# Mutations in an antibody Fv modelled against a cupin domain

The target is a cupin domain-containing protein from Phycisphaerae.

Target sequence: MGTPLLDGTRPELVELLATCPIVAGATVSRALLNTPDGRVIVFAMDAGQEMSEHRAPFMASVQVLDGRLSFGVDGKDREMRANDWLIMPPNAPHRLLAIEPTRFVLTLFKRGS

Starting Fv, numbered sequentially along each chain: VH: QVQLQESGPGLVKPSETLSLTCTVSGFSIRYSPWSWIRQPPGKGLEWIGYIQYGKSPHFHSPLKSRVTISVDTSKNQFSLKLSSVTAADTAVYYCAKIVGIWTFGPGTLYYFDYWGQGTLVTVSS VL: DIQMTQSPSSLSASVGDRVTITCRASENIYGLLAWYQQKQGKAPKLLLYAVDFLEDGVPSRFSGSGSGTDYTLTISSLQPEDFATYFCQHYENNVFTFGQGTKLEIK

Co-folded model of the target and the binder:
């Protein structure tokens, strides 16, 4: 993952869909914020792209910005669409399949330092 | 709960093919990569290879020419074939599930969260 | 490929001791490391991942630390069930690599 777009030291406005365009046949990401308090990443997955089972060591959320995402957590697959927001406890195993070209925001909530 | 179980012959003659199957329950084999790992008696762990459904497998380089790993989604199983075996292939063979984890550093850690109990395969005349 | 070297290869300790096992990578691995415990005759069991995160059900006497090339597993007060062989592991470029193992024996 590359250098985060933002450093969190001042107010900034970004348009999320512009930060990470869909790339044909690929999954790509853009780091927005990576601080001791948390991490924010935008993902862009073309249709049919998959992420095999993953965990996060912190509480995490997924917000779909556009498209259709099959999100598997706790052994159940759920379809997520724009503005759907899902929260996961630490270490919840999850997997993803983009049904359509999809962009989403992953947020990791690190305990305060 | 996710469980893995190795099965196959415990004795294989030199120059023949070792063939093992791992049966997965409590999880769809389609949704993770899967690995074979072996341990010669009294020695350390040696990674053999892994496969993810729909993708090309990856193998430990010294074994690559002798190893085949495949997935059968209808039986929720994956398998190992190791050809032209010698006594050096005597080991306990494990199947294992691969999972990735998001970190704050560069890259992703992949590791083995579930293992089968292991099956000893002896190569002997 | 990245090499993972554990030290010591074996050690003897008594119940209640604090023990430390080290794993050194041949180059920076950025904390991308897991630790396993293997009791004799059993499959390995995941203990820690990403340096210091405990797998569910692992007692809090186990802890991990390190950065760069040097990582440690610590058992703060050794229990009888902790006598086992311990392995570190890394993944990079489609290759899994294990350390050679550290055998922890009762004194």

All structures and binding effects here come from computation rather than measurement.

## Round 1. Heavy Tyr31Lys + Phe104Ile

Heavy Tyr31 pairs its backbone with target Glu53 and rests against Arg95. Heavy Phe104, in CDR-H3, lies among target Gly38, Arg39, Phe58, Leu108 and Lys110.

The prediction is a large regression from the starting design, which remains the reference. The Fv cannot be placed reliably. Lysine may be repelled by target Arg95, or branched isoleucine may fit poorly.

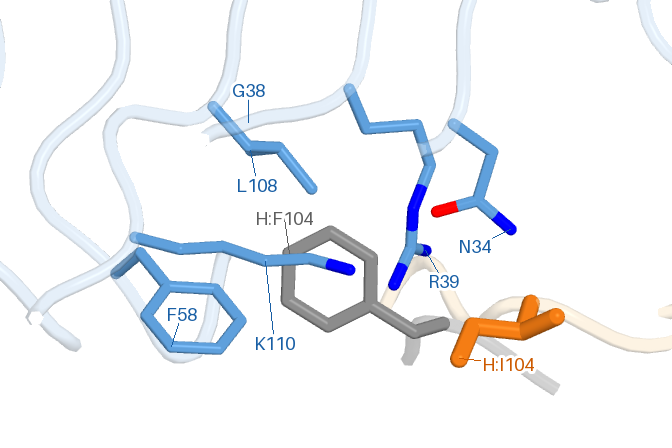
Heavy Phe104Ile (old side chain gray, new orange) with target Asn34, Arg39, Phe58, Leu108 and Lys110 (blue). Each close-up shows one of several predicted models, with close polar atoms joined by dashes; the text goes by what most predictions agree on, which may be fewer bonds.

## Round 2. Heavy Gly54Asn + Val99Ile + Phe104Met + Gly105Ser

Heavy Gly54 has no lasting contact, Val99 meets target Glu53 and His54, Phe104 sits by target Phe58, and Gly105 grazes target Arg39.

The model indicates improved binding, and this variant becomes the reference. Heavy Ile99 also reaches target Arg55, Met104 keeps the phenylalanine's partners, Ser105 makes a backbone hydrogen bond to target Arg39, and Asn54 stays unengaged. Heavy Trp102, Pro106 and Tyr111 gain contacts with target Leu108, Met1 and Arg55, respectively. CDR-H3 probably seats more snugly, though no single mutation can be credited.

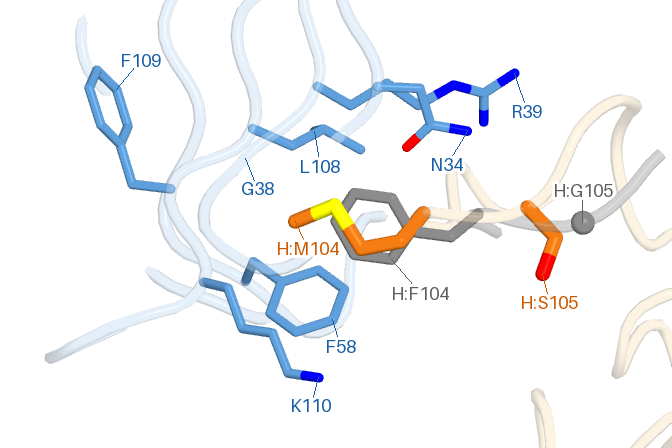
Heavy Phe104Met + Gly105Ser with target Asn34, Arg39, Phe58 and Leu108.

## Round 3. Heavy Thr103Arg + Gly107Trp

Heavy Thr103 makes a backbone hydrogen bond to target Arg39, and heavy Gly107 brushes target Met1 and Arg39.

Placed in the reference, these mutations shift predicted binding very unfavorably and are discarded. No dependable complex emerges, perhaps because they bring positive charge and bulk beside target Arg39.

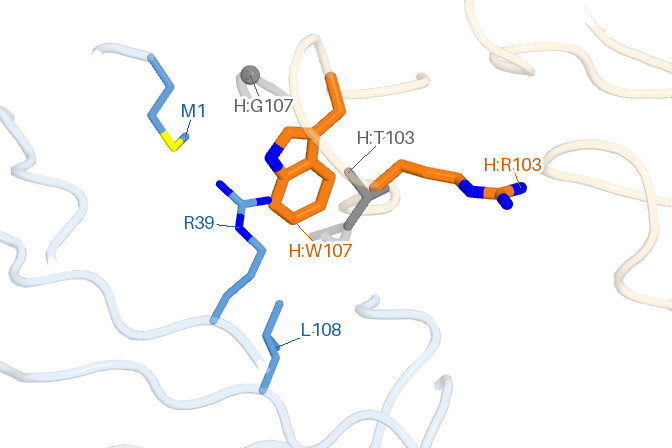
Heavy Thr103Arg + Gly107Trp with target Met1, Arg39 and Leu108.

## Round 4. Light Tyr49Ala + Glu55Pro

Light Tyr49, a framework residue, leans on target Arg55 and Pro57 and hydrogen-bonds to Asn91. Light Glu55, in CDR-L2, forms a salt bridge with target Arg55.

In the model, this variant seems to bind far less strongly than the reference, which stands. Its orientation is unresolved, plausibly because target Arg55 loses both an aromatic neighbor and a countercharge.

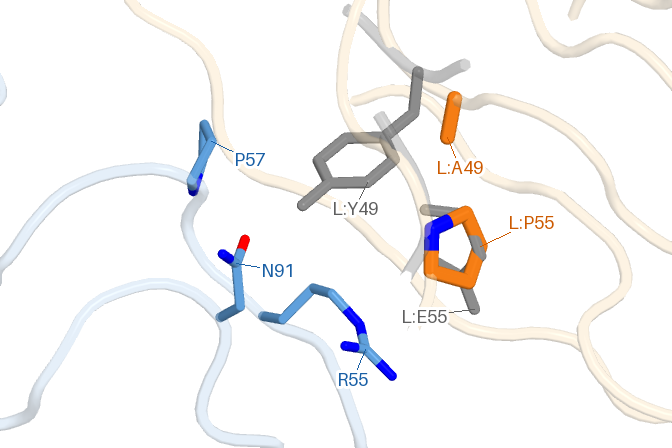
Light Tyr49Ala + Glu55Pro with target Arg55, Pro57 and Asn91.

## Round 5. Heavy Gln52Tyr + Tyr53His

In CDR-H2, heavy Gln52 only skims target Glu50 and Ser52, while heavy Tyr53 has no consistent partner.

Relative to the reference, the pair strengthens the predicted interaction and is carried forward. Both new residues hydrogen-bond to target Glu50, and heavy Tyr52 lies against target Ser52. Satisfying this carboxylate likely gives a loosely engaged loop a foothold.

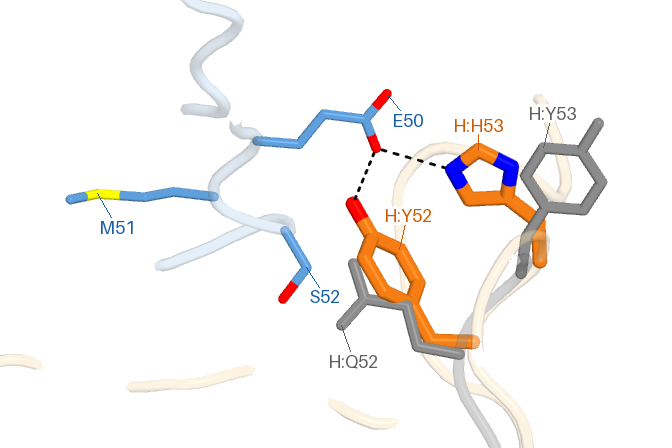
Heavy Gln52Tyr + Tyr53His with target Glu50, Met51 and Ser52.

## Round 6. Heavy Tyr31Leu + Tyr52Leu

Heavy Tyr31 now hydrogen-bonds to target Asp77 besides contacting Glu53 and Arg95. Heavy Tyr52 engages target Glu50 and Ser52.

The computed result is a large regression, so both tyrosines stay. No trustworthy arrangement is found. Leucine offers neither a flat ring nor a hydroxyl, which these polar patches may prefer.

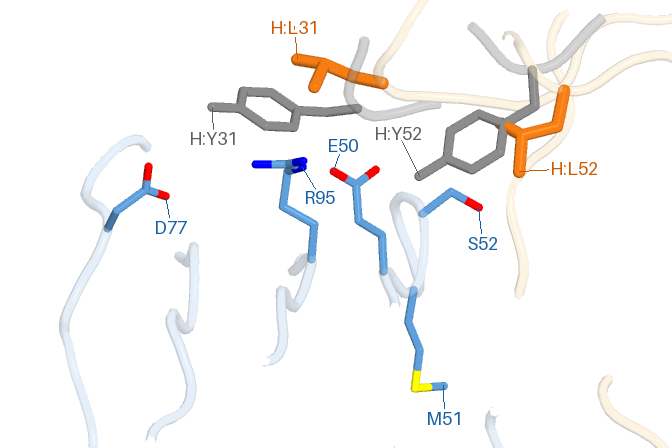
Heavy Tyr31Leu + Tyr52Leu with target Glu50, Ser52, Asp77 and Arg95.

## Round 7. Heavy Ser32Arg + His53Ser + Asn54Asp + Gly100Ala

Heavy Ser32 grazes target Ser52 and Glu53. Heavy His53 hydrogen-bonds to target Glu50, which heavy Asn54 just reaches. Heavy Gly100 pairs with the backbone of target Glu53 and Arg55.

The model reports severely impaired binding, and the set is dropped. Its contacts are uncertain. Aspartate may repel target Glu50, and alanine may crowd the paired backbones.

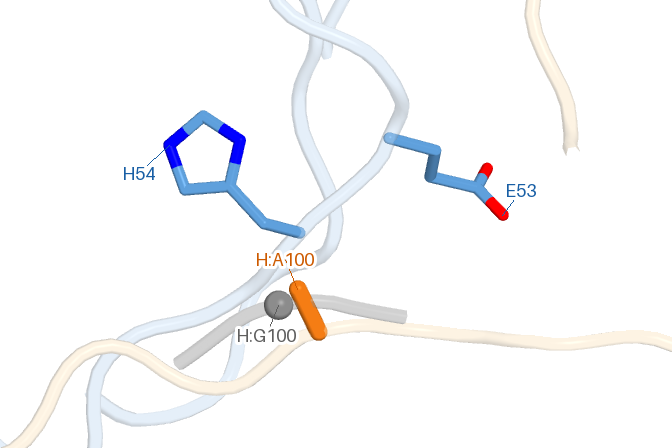
Heavy Gly100Ala with target Glu53 and His54.

## Round 8. Heavy Gly100Arg + light Tyr49Gly

Heavy Gly100 runs along the target backbone, and light Tyr49 hydrogen-bonds to target Asn91.

Introduced into the reference, the pair lowers predicted binding sharply and is not kept. The complex is poorly defined. Arginine probably lacks room, while glycine cannot replace the tyrosine's hydroxyl.

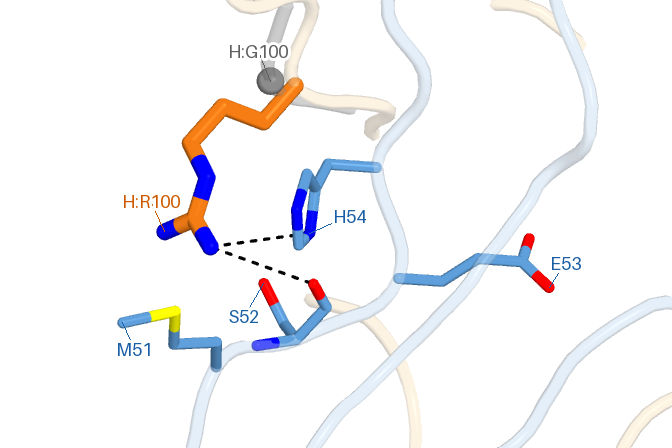
Heavy Gly100Arg with target Met51, Ser52, Glu53 and His54.

## Round 9. Heavy Lys97His + Ile99Ala

Heavy Lys97 forms a salt bridge with target Glu53, and heavy Ile99 covers target Glu53, His54 and Arg55.

The variant appears, by computation, to bind much less strongly, leaving the reference unchanged. No reliable placement results. Mostly neutral histidine would likely forfeit the salt bridge, and alanine much of the packing.

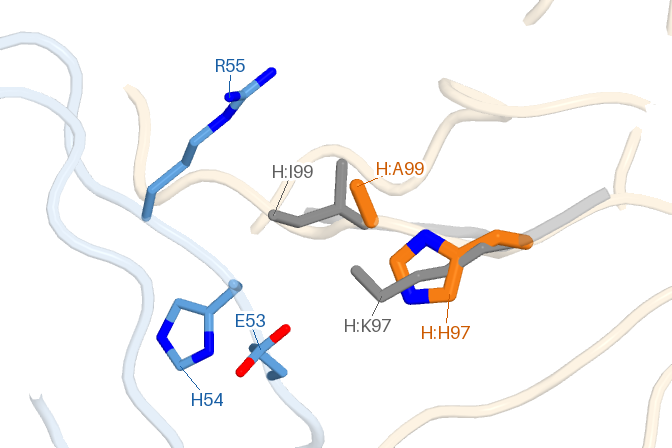
Heavy Lys97His + Ile99Ala with target Glu53, His54 and Arg55.

## Round 10. Heavy Tyr31Phe + Lys97Phe + Gly100Ser + light Phe53Tyr

All three heavy residues engage target Glu53, with Tyr31 also bonding to target Asp77. Light Phe53 rests on target Pro57 and Phe58.

Relative to the reference, the modelled interaction is far weaker, and the set is rejected. The geometry is unclear, but the lost hydroxyl, lost charge and added side chain at heavy position 100 could each contribute.

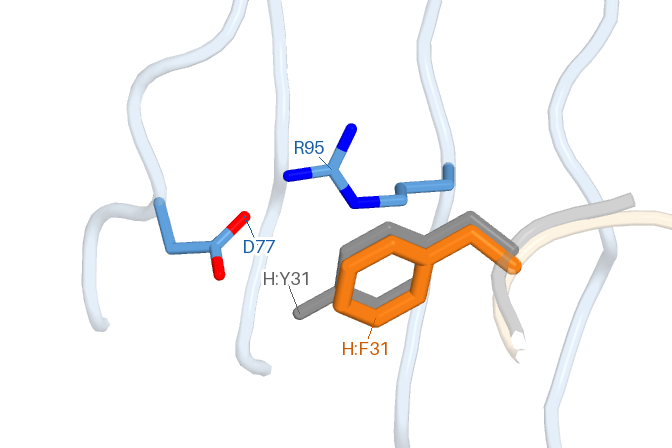
Heavy Tyr31Phe with target Asp77 and Arg95.

## Round 11. Heavy Arg30Lys + Ser105Gly + Gly107Asp + Tyr110Ile

Heavy Arg30 forms a salt bridge with target Glu50, and heavy Tyr110 rests against and hydrogen-bonds to target His54. Heavy Ser105 now merely brushes target Arg39, and heavy Gly107 is unengaged.

A large regression is predicted, and the reference holds. Heavy Lys30 and Ile110 lose their partners, a plausible cause, while Asp107 grazes target Met1. Heavy Gly105 makes the backbone bond to target Arg39, so that bond does not require serine.

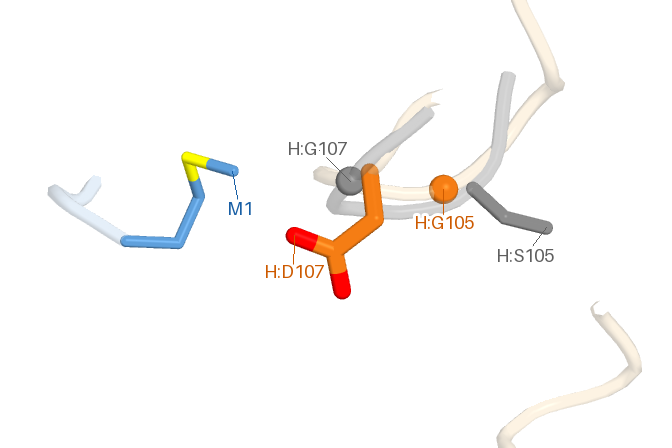
Heavy Ser105Gly + Gly107Asp with target Met1.

## Round 12. Heavy Arg30Leu + Thr108Asp + light Tyr49Arg + Phe53Ile

Heavy Arg30 pairs with target Glu50, and heavy Thr108 skims target His54. Light Tyr49 bonds to target Asn91, and light Phe53 covers target Pro57 and Phe58.

The model gives greatly impaired binding, and none is retained. Heavy Leu30 disengages and light Ile53 loses target Phe58, although heavy Asp108 hydrogen-bonds to target His54. Light Arg49 still reaches target Asn91 but puts positive charge near target Arg55, which loses its bonds to light Glu55 and heavy Tyr111. Repulsion probably contributes.

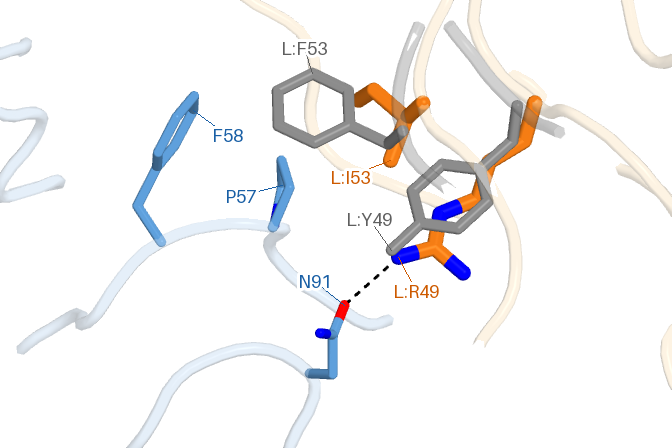
Light Tyr49Arg + Phe53Ile with target Pro57, Phe58 and Asn91.

## Round 13. Heavy Ser32Ala + Tyr111Ile

Heavy Ser32, in CDR-H1, lightly contacts target Ser52 and Glu53. Heavy Tyr111, in CDR-H3, hydrogen-bonds to target Arg55.

Placed in the reference, the pair shifts predicted binding very favorably and is adopted. Heavy Ala32 and Ile111 only graze target Ser52 and Arg55, respectively. Light Tyr49 gains a hydrogen bond to target Arg55 and replaces heavy Ile101 against target Pro57. Neighboring residues may settle better, but the contacts do not explain so large a gain.

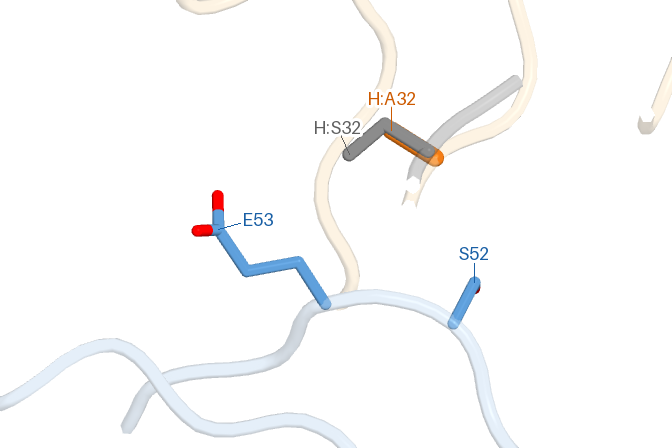
Heavy Ser32Ala with target Ser52 and Glu53.

## Round 14. Heavy Gly100Ser + Thr108Asp

Heavy Gly100 bonds to the backbone of target Glu53 and Arg55, and heavy Thr108 just reaches target His54.

This variant is expected to bind far less strongly than the reference and is set aside. Heavy Ser100 presses on target His54 and keeps only the Arg55 bond, while heavy Asp108 has no lasting partner. Heavy Trp102 loses target Ala56 and His94, and heavy Pro33 loses target Ser52. Serine may displace the loop, though its effect is not isolated.

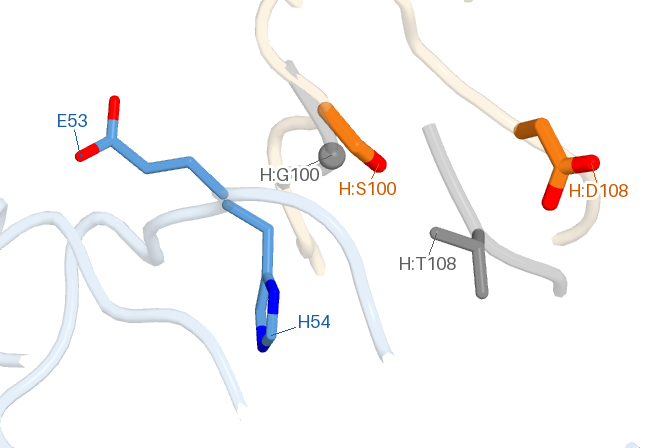
Heavy Gly100Ser + Thr108Asp with target Glu53 and His54.

## Final design and target preferences

The best design comes from round 13, includes the mutations of rounds 2 and 5, and is predicted to bind far better than the start.

Final Fv: VH: QVQLQESGPGLVKPSETLSLTCTVSGFSIRYAPWSWIRQPPGKGLEWIGYIYHNKSPHFHSPLKSRVTISVDTSKNQFSLKLSSVTAADTAVYYCAKIIGIWTMSPGTLYIFDYWGQGTLVTVSS VL: DIQMTQSPSSLSASVGDRVTITCRASENIYGLLAWYQQKQGKAPKLLLYAVDFLEDGVPSRFSGSGSGTDYTLTISSLQPEDFATYFCQHYENNVFTFGQGTKLEIK

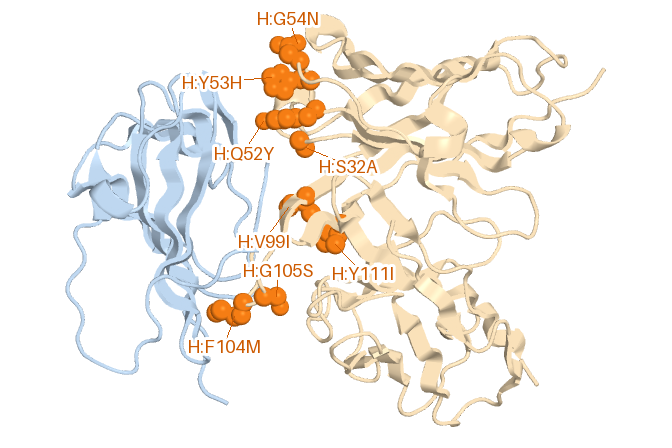
The final complex, with the target pale blue, the binder pale orange and side chains differing from the start as orange spheres.

The predictions favor a CDR-H3 that pairs with the target backbone at Glu53 and Arg55 through heavy Gly100. Heavy Trp102, never mutated, lies among target Phe43, Met51, Leu106 and Leu108, flanked by hydrophobic heavy Ile99 and Met104. Heavy Tyr31, hydrogen-bond donors at heavy 52 and 53, and positive heavy Lys97 suit the acidic stretch around target Glu50 and Glu53. Aromatic light Tyr49 and Phe53 and acidic light Glu55 suit target Arg55, Pro57 and Phe58. Nonpolar heavy Ala32 and Ile111 are favored together despite little direct contact.

The predictions disfavor variants that add a side chain at heavy 100, strip the tyrosines at heavy 31, 52 or 110 or light 49, remove salt bridges, or place like charges near target Arg39, Glu50 or Arg55. Every round combines mutations, so each single-position preference remains an inference.